Mutating a minibinder against Myxoctovirus Orf5

The target, Myxoctovirus Orf5 (possibly one domain of it): MTCPAPRRNNRGMPPSSERVVTPRQAEVLAFVVTYSDKHGYSPATADLCAHFGWKSTNACQDMLTRLQDMHLLTRAPKVIRSLVVTESGREAVAEWRREQEGQP

The starting 78-residue minibinder: SLYRRYRRVLESGDFQRFVRPILRRRGMRVARHRWLIDVRRKRLVFEARLESGQRITILFFLNDEGELLDVYIHRFPQ

Here is the predicted structure of the unmutated complex.
């Protein structure tokens, strides 16, 4: 974060800041939902790496950490195939899909 | 150079396409804008003044390969 956060105005109101779901993040969430629906269990790290073409598990883990921090999915530590997309994550996928369908 | 890579990414049009739904979903109509490439902070910056007079910035953080990592939108009080 290299730009200073906006300072509060004279009335003490905090600056407005919002984290936006990226297309790649939405794609990962959608894949987890679709994979889980198809198989009856969630994808493993290897399945994500294979599908998204990530060369290392570090890239996959970084993505999953970001999605967790945004409360878009959950996982149990050290448990394989424990990814669950949250209600917020499903809303993000639905929004992204509507944007793809409404493309001018 | 990293600058040249980020410039190529910006010129591809992907971020212009991504900005549109961000603005639309929030009912934001842009009066003027500019893009900045900030290599030191590894980001593209969309700076805009809305028709309402409000200022916003959208920050697109990139890795060294030019892949998008995170996006934030900041709204400034008028």
């Amino acid at each position: 974060m290299t730009c200073p956060a906006p300072r509060r105005n004279n009335r003490g109101m905090p600056p407005s800041s919002e984290r936006v779901v990226t297309p790649r993040q939405a794609e990962v969430l959608a894949f987890v939902v679709t994979y889980s629906d198809k198989h009856g269990y969630s994808p493993a790290t290897a399945d994500l790496c294979a599908h998204f073409g990530w060369k290392s598990t570090n890239a996959c883990q970084d993505m999953l950490t970001r999605l967790q921090d945004m409360h878009l999915l959950t996982r149990a530590p050290k448990v394989i195939r424990s990814l669950v997309v949250t209600e917020s994550g499903r809303e993000a996928v639905a929004e992204w899909r509507r944007e793809q369908e409404g493309q001018p | 150079s990293l600058y040249r890579r980020y410039r190529r990414v910006l010129e591809s049009g992907d971020f212009q396409r991504f900005v549109r739904p961000i603005l639309r979903r929030r009912g934001m109509r842009v009066a003027r804008h500019r893009w900045l490439i900030d290599v030191r902070r590894k980001r593209l910056v969309f700076e805009a003044r809305l028709e309402s007079g409000q200022r916003i910035t959208i920050l697109f953080f990139l890795n060294d390969e030019g892949e998008l990592l995170d996006v934030y939108i900041h709204r400034f009080p008028q």

The site centres on the target strand from Ser16 to Val20, with neighbouring loops and helices. The binder's strand 4 pairs with it, while binder helix 2 reaches target Glu18, Val20, Pro23, Glu95 and Glu99. Every structure here is computed, and every binding outcome is inferred from those models rather than measured. Each round mutates the working design, the best binder so far.

1. Q: What happens when loop residue Arg41 goes to Asn and His74, in strand 4, to Gln? A: Predicted affinity holds about level. Neither side chain at 41 keeps in contact with the target, and Gln74 rests against target Ser17 as histidine does. The working design is unchanged.

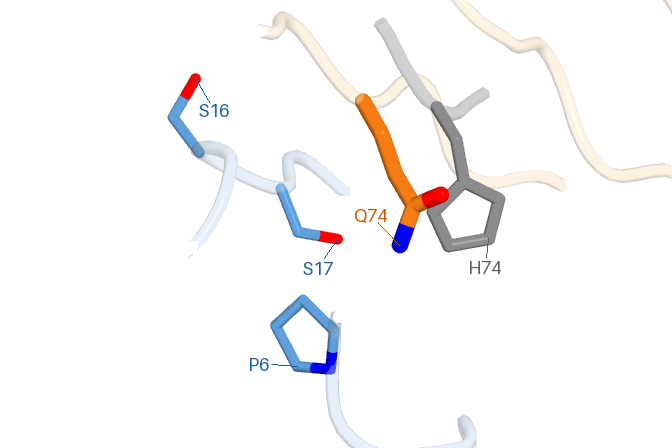
His74 to Gln near target Pro6, Ser16 and Ser17, with the old side chain gray, the new one orange and target residues blue. Here and below, any dashes link polar atoms that lie close in one sampled model; the text goes by what most predictions agree on, which may be fewer bonds.

2. Q: How do Arg75 to Glu and Phe76 to Asn, both in strand 4, fare? A: They give a predicted loss and are dropped. Arg75 has a backbone hydrogen bond to target Ser16 and a salt bridge to target Glu18; Glu75 keeps neither. Position 76 has no lasting contact either way. New contacts with target Met13 and Ser17 apparently fail to compensate.

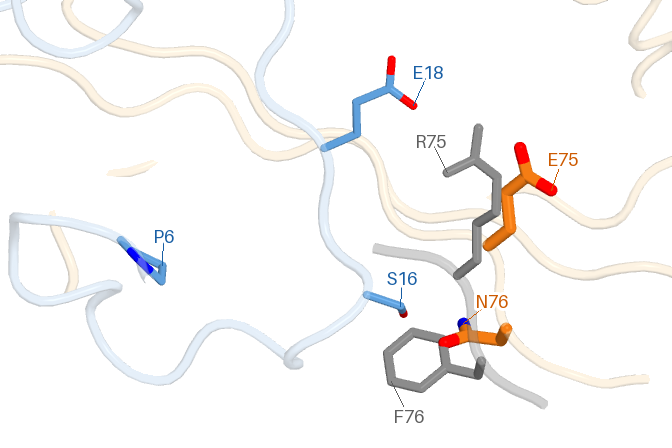
Arg75 to Glu and Phe76 to Asn, with target Pro6, Ser16 and Glu18.

3. Q: What does Arg20 to Ile do in helix 2? A: No real change in affinity is expected, and it is not kept. Neither residue engages the target consistently, which probably explains why the charge can go.

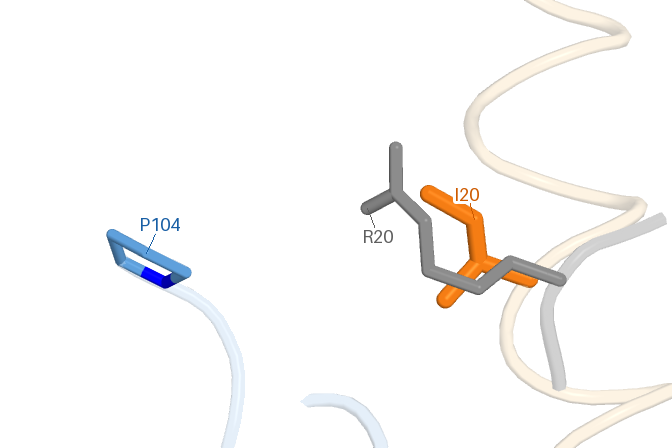
Arg20 to Ile, with target Pro104.

4. Q: What about His74 to Tyr in strand 4? A: This is predicted to strengthen binding, and it enters the working design. Histidine meets only target Ser17, whereas tyrosine also lies against Cys3, Ala5, Pro6 and Pro15. The larger ring seems to cover a mostly nonpolar patch that histidine and glutamine miss. The gain comes despite binder Arg25 losing its salt bridge to target Glu99.

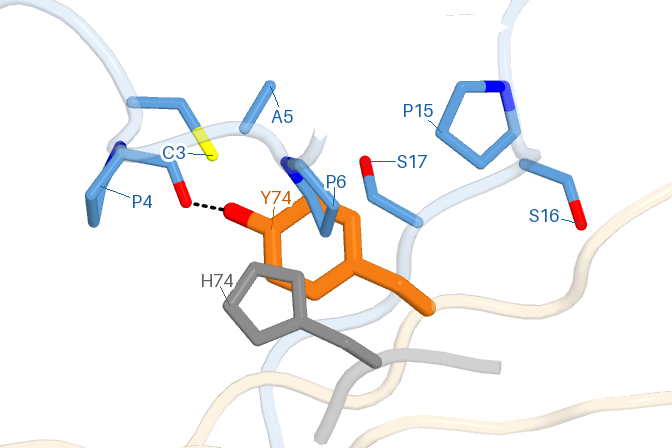
His74 to Tyr among target Cys3, Pro4, Ala5, Pro6, Pro15, Ser16 and Ser17.

5. Q: What follows from Leu68 to Ile, in a loop, with Val71 to Ala in strand 4? A: Predicted affinity falls sharply, so both are discarded. Ile68 only grazes target Thr22, which leucine sits against. Ala71 keeps the backbone hydrogen bond to target Val20 but loses valine's side-chain contact with it. Thinner packing is a plausible cause, though the two effects cannot be separated.

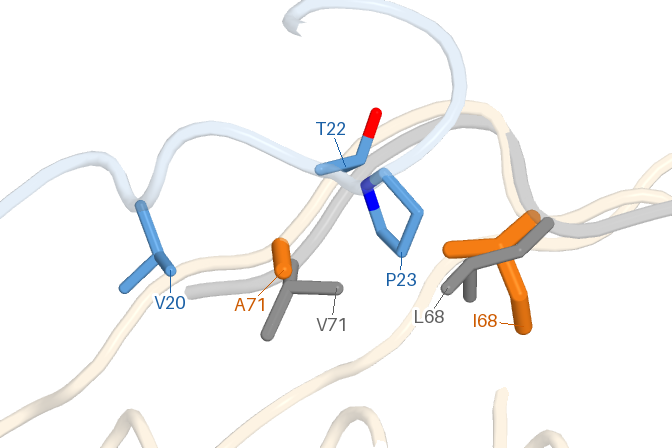
Val71 to Ala and Leu68 to Ile, with target Val20, Thr22 and Pro23.

6. Q: How does helix 2 take Arg25 to Glu and Arg26 to Tyr? A: The pair is expected to hurt badly and is set aside. The arginines form salt bridges to target Glu95 and Glu18 respectively, and the variant cannot be placed reliably on the target. Removing two positive charges and adding a negative one probably suits this acidic surface poorly.

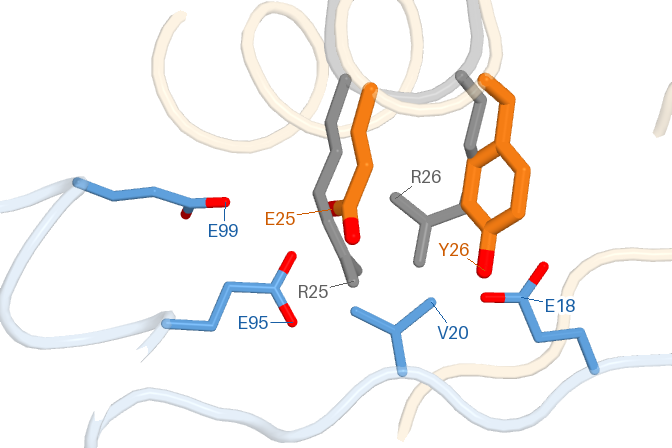
Arg26 to Tyr and Arg25 to Glu, laid onto the earlier design's pose, with target Glu18, Val20, Glu95 and Glu99.

7. Q: What is the effect of Ile58 to Leu in strand 3? A: It brings a large predicted loss, and Ile58 stays. Neither residue holds a target contact, yet the binder shifts and its Leu69 loses a backbone hydrogen bond to target Gln25. Direct contacts do not explain this; the altered branching may disturb the binder's own packing.

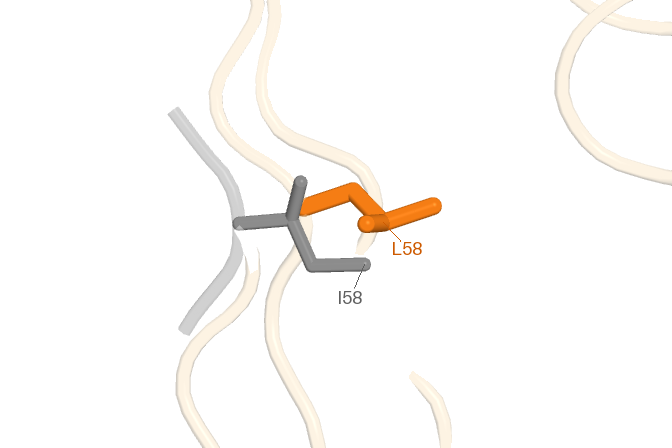
Ile58 to Leu, with no target residue close enough to draw.

8. Q: And Leu69 to Arg with Arg75 to Glu, both in strand 4? A: These are predicted to weaken binding greatly, and neither is kept. Arg69 trades the backbone hydrogen bond to target Gln25 for a salt bridge to Asp62, but sits near the target's positive Arg66. Glu75 retains its backbone bond to target Ser16, yet puts a negative charge beside Glu18. Either repulsion could contribute.

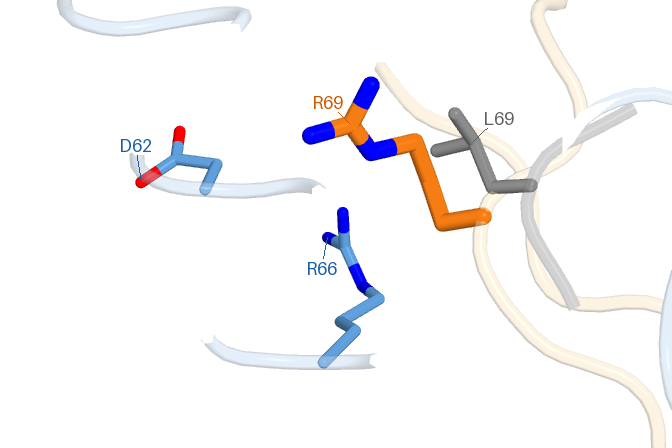
Leu69 to Arg, with target Asp62 and Arg66.

9. Q: What comes of Phe18 to Leu in helix 2 and Tyr74 to Phe in strand 4? A: Predicted affinity is about the same, so the working design stands. Leu18 keeps contact with target Pro23 but loses Thr22. Phe74 meets the same target residues as tyrosine, suggesting that the ring matters more than its hydroxyl.

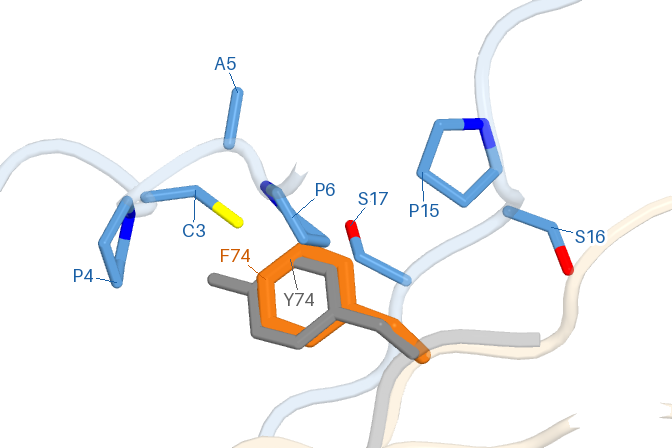
Tyr74 to Phe, with target Cys3, Pro4, Ala5, Pro6, Pro15, Ser16 and Ser17.

10. Q: How does Phe61 to Met fare in strand 3? A: It is predicted to be neutral and is not adopted. Both side chains lean on target Pro4, which binder Leu59 now also reaches. A flexible nonpolar chain seems to serve as well as a ring here.

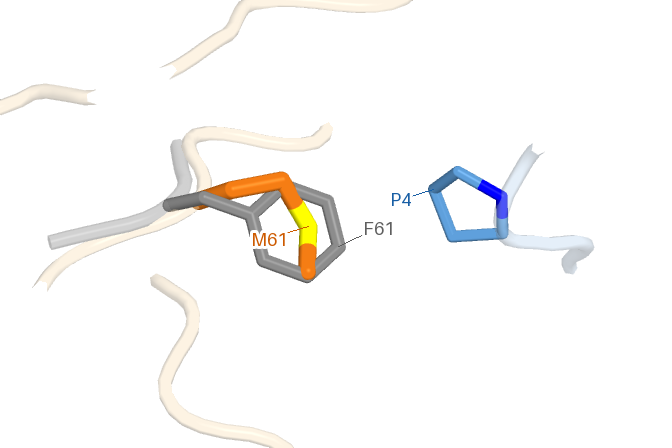
Phe61 to Met beside target Pro4.

11. Q: What do Arg26 to Lys in helix 2 and Leu69 to Asp in strand 4 do? A: They are expected to reduce affinity steeply and are dropped. Lys26 preserves the salt bridge to target Glu18, while Asp69 swaps the hydrogen bond to target Gln25 for salt bridges to Arg11 and Arg66. The binder moves, gaining other contacts with target Arg11 and Asn9, but its Arg75 loses the backbone bond to target Ser16. Extra charge pairs may not repay disrupted strand pairing.

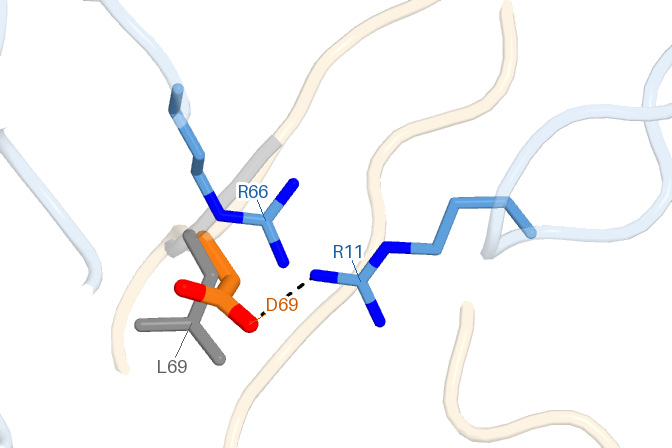
Leu69 to Asp, with target Arg11 and Arg66.

12. Q: What happens with Arg75 to Asp in strand 4? A: Predicted affinity drops heavily, and arginine stays. Arg75 bonds to the backbone of target Ser16 and pairs with Glu18; with aspartate, the model finds no dependable binding arrangement. This lone mutation suggests that an acid is unwelcome near target Glu18, consistent with both Glu75 variants.

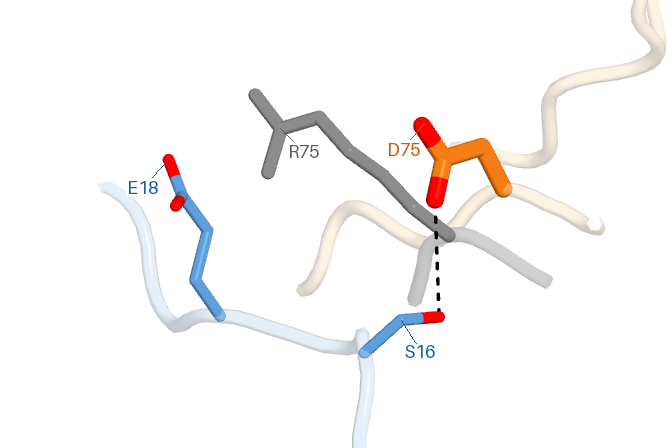
Arg75 to Asp, with target Ser16 and Glu18.

13. Q: What about Phe18 to His and Arg26 to Asn in helix 2? A: The result is a large predicted loss, so neither carries forward. Phe18 covers target Thr22 and Pro23, and Arg26 pairs with target Glu18, but the variant's position is too uncertain to assign contacts. A more polar ring, a missing charge or both may be responsible.

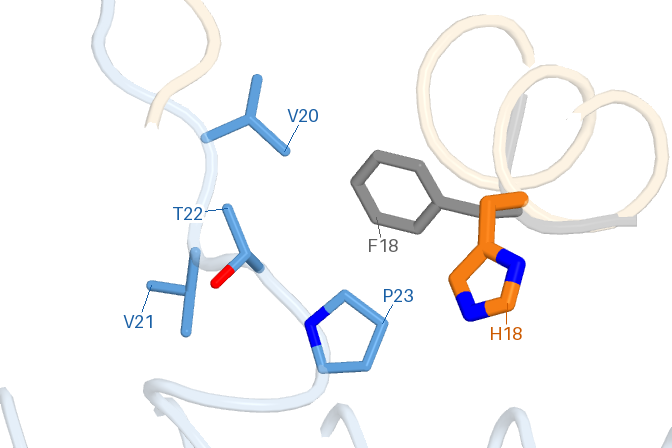
Phe18 to His, laid onto the earlier design's pose, with target Val20, Val21, Thr22 and Pro23.

14. Q: How do Arg17 to Asn in helix 2 and Gln78 to Tyr at the binder's end fare? A: Little change in affinity is expected, and the working design stands. Asn17 makes a backbone hydrogen bond to target Gln103, which arginine only brushes, while Tyr78 loses glutamine's backbone bond to target Arg11. These changes may cancel, or both may matter little.

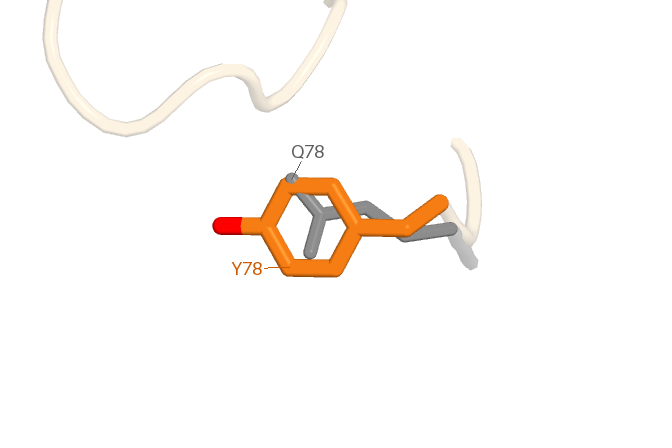
Gln78 to Tyr, with no target residue near enough to show.

15. Q: What follows from Leu69 to Ala and Asp70 to Glu in strand 4? A: They are predicted to weaken binding severely and are discarded. Ala69 loses the hydrogen bond to target Gln25 and only skims its surroundings. Asp70 forms salt bridges to target Arg19 and Arg66; the longer Glu70 keeps the first but merely rests against Arg66. The binder shifts and its Arg75 loses the backbone bond to target Ser16, suggesting that this stretch helps align the strand.

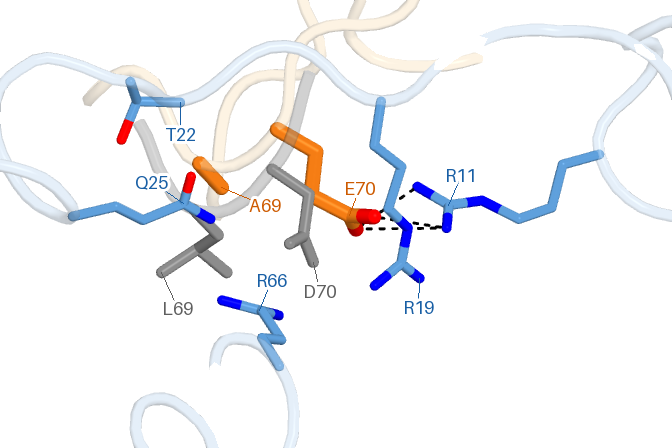
Asp70 to Glu and Leu69 to Ala, with target Arg11, Arg19, Thr22, Gln25 and Arg66.

16. Q: What do Pro21 to Phe in helix 2 and Tyr74 to Phe in strand 4 do? A: They are expected to enhance affinity, and both join the working design. Phe21 lies against target Glu99, as proline does, and Phe74 adds target Pro4 to tyrosine's contacts. Binder Phe18 and Arg26 also gain packing against target Val20 and Glu18 respectively. Replacing proline may steady the helix, but neither mutation is tested alone.

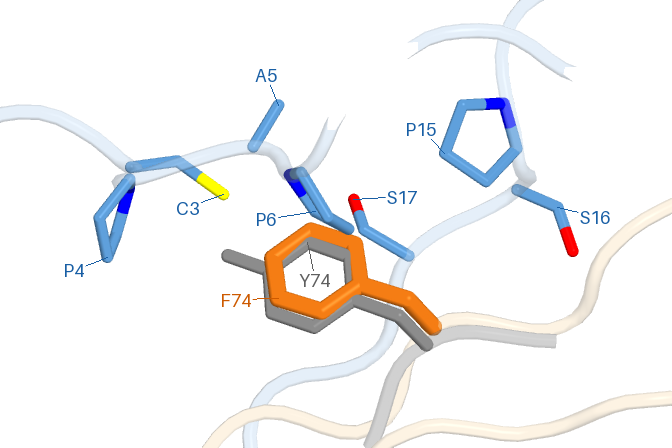
Tyr74 to Phe amid target Cys3, Pro4, Ala5, Pro6, Pro15, Ser16 and Ser17.

17. Q: What comes of Arg26 to Asp in helix 2 with loop residue Leu68 to Ile? A: Predicted affinity falls, and both are dropped. Asp26 replaces a salt bridge to target Glu18 with a likely repulsion, and binder Arg25 switches from target Glu95 to Glu18. Position 68 makes only glancing contact either way. Binder Leu69 and Phe74 also lose their links to target Gln25 and Pro4, although Phe18 gains contact with target Trp96.

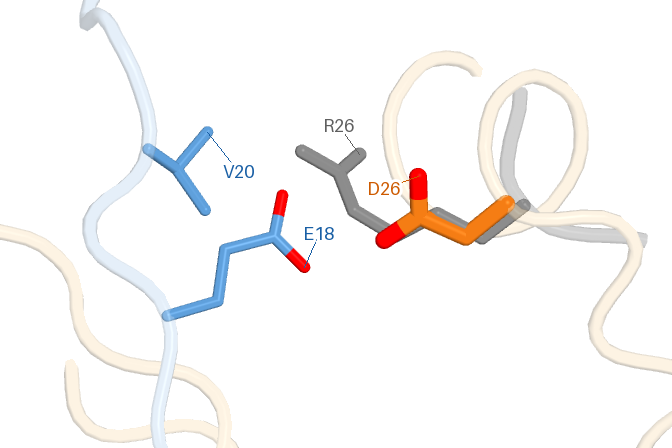
Arg26 to Asp, with target Glu18 and Val20.

The best design overall comes from round 16 and differs from the start by Pro21 to Phe and His74 to Phe. Its interface is confidently modelled, and it is predicted to bind far more strongly than the starting binder.

Its sequence: SLYRRYRRVLESGDFQRFVRFILRRRGMRVARHRWLIDVRRKRLVFEARLESGQRITILFFLNDEGELLDVYIFRFPQ

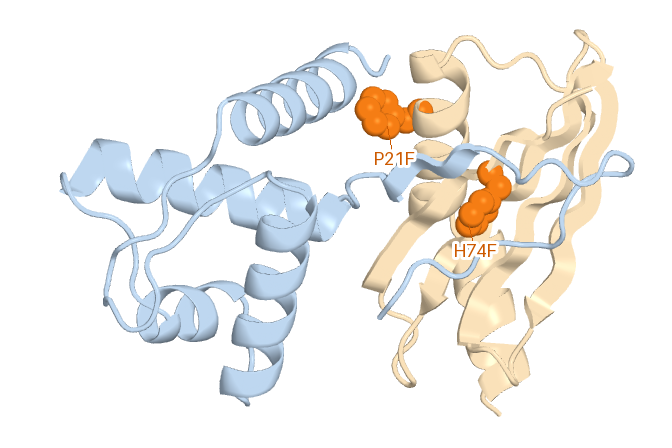
The whole final complex, with the target pale blue, the binder pale orange and side chains that differ from the start as orange spheres.

The predictions favor a binder whose Val71, Ile73 and Arg75 pair backbone to backbone with target Val20, Glu18 and Ser16. They favor Tyr or Phe at binder position 74, over the target's proline-rich patch, and nonpolar side chains at 18, 61 and 71, facing target Pro23, Pro4 and Val20. Phe21 belongs to the best combination, though its own share is unknown. The preferred charges complement the target: binder Arg26 and Arg75 at Glu18, Arg25 at Glu95, and Asp70 at Arg19 and Arg66.

The models argue against acids at binder positions 25, 26 and 75, against replacing Leu69 and against shrinking Val71, although most of that evidence comes from paired mutations. They also favor keeping Ile58, where even a conservative swap away from the interface is predicted to be costly.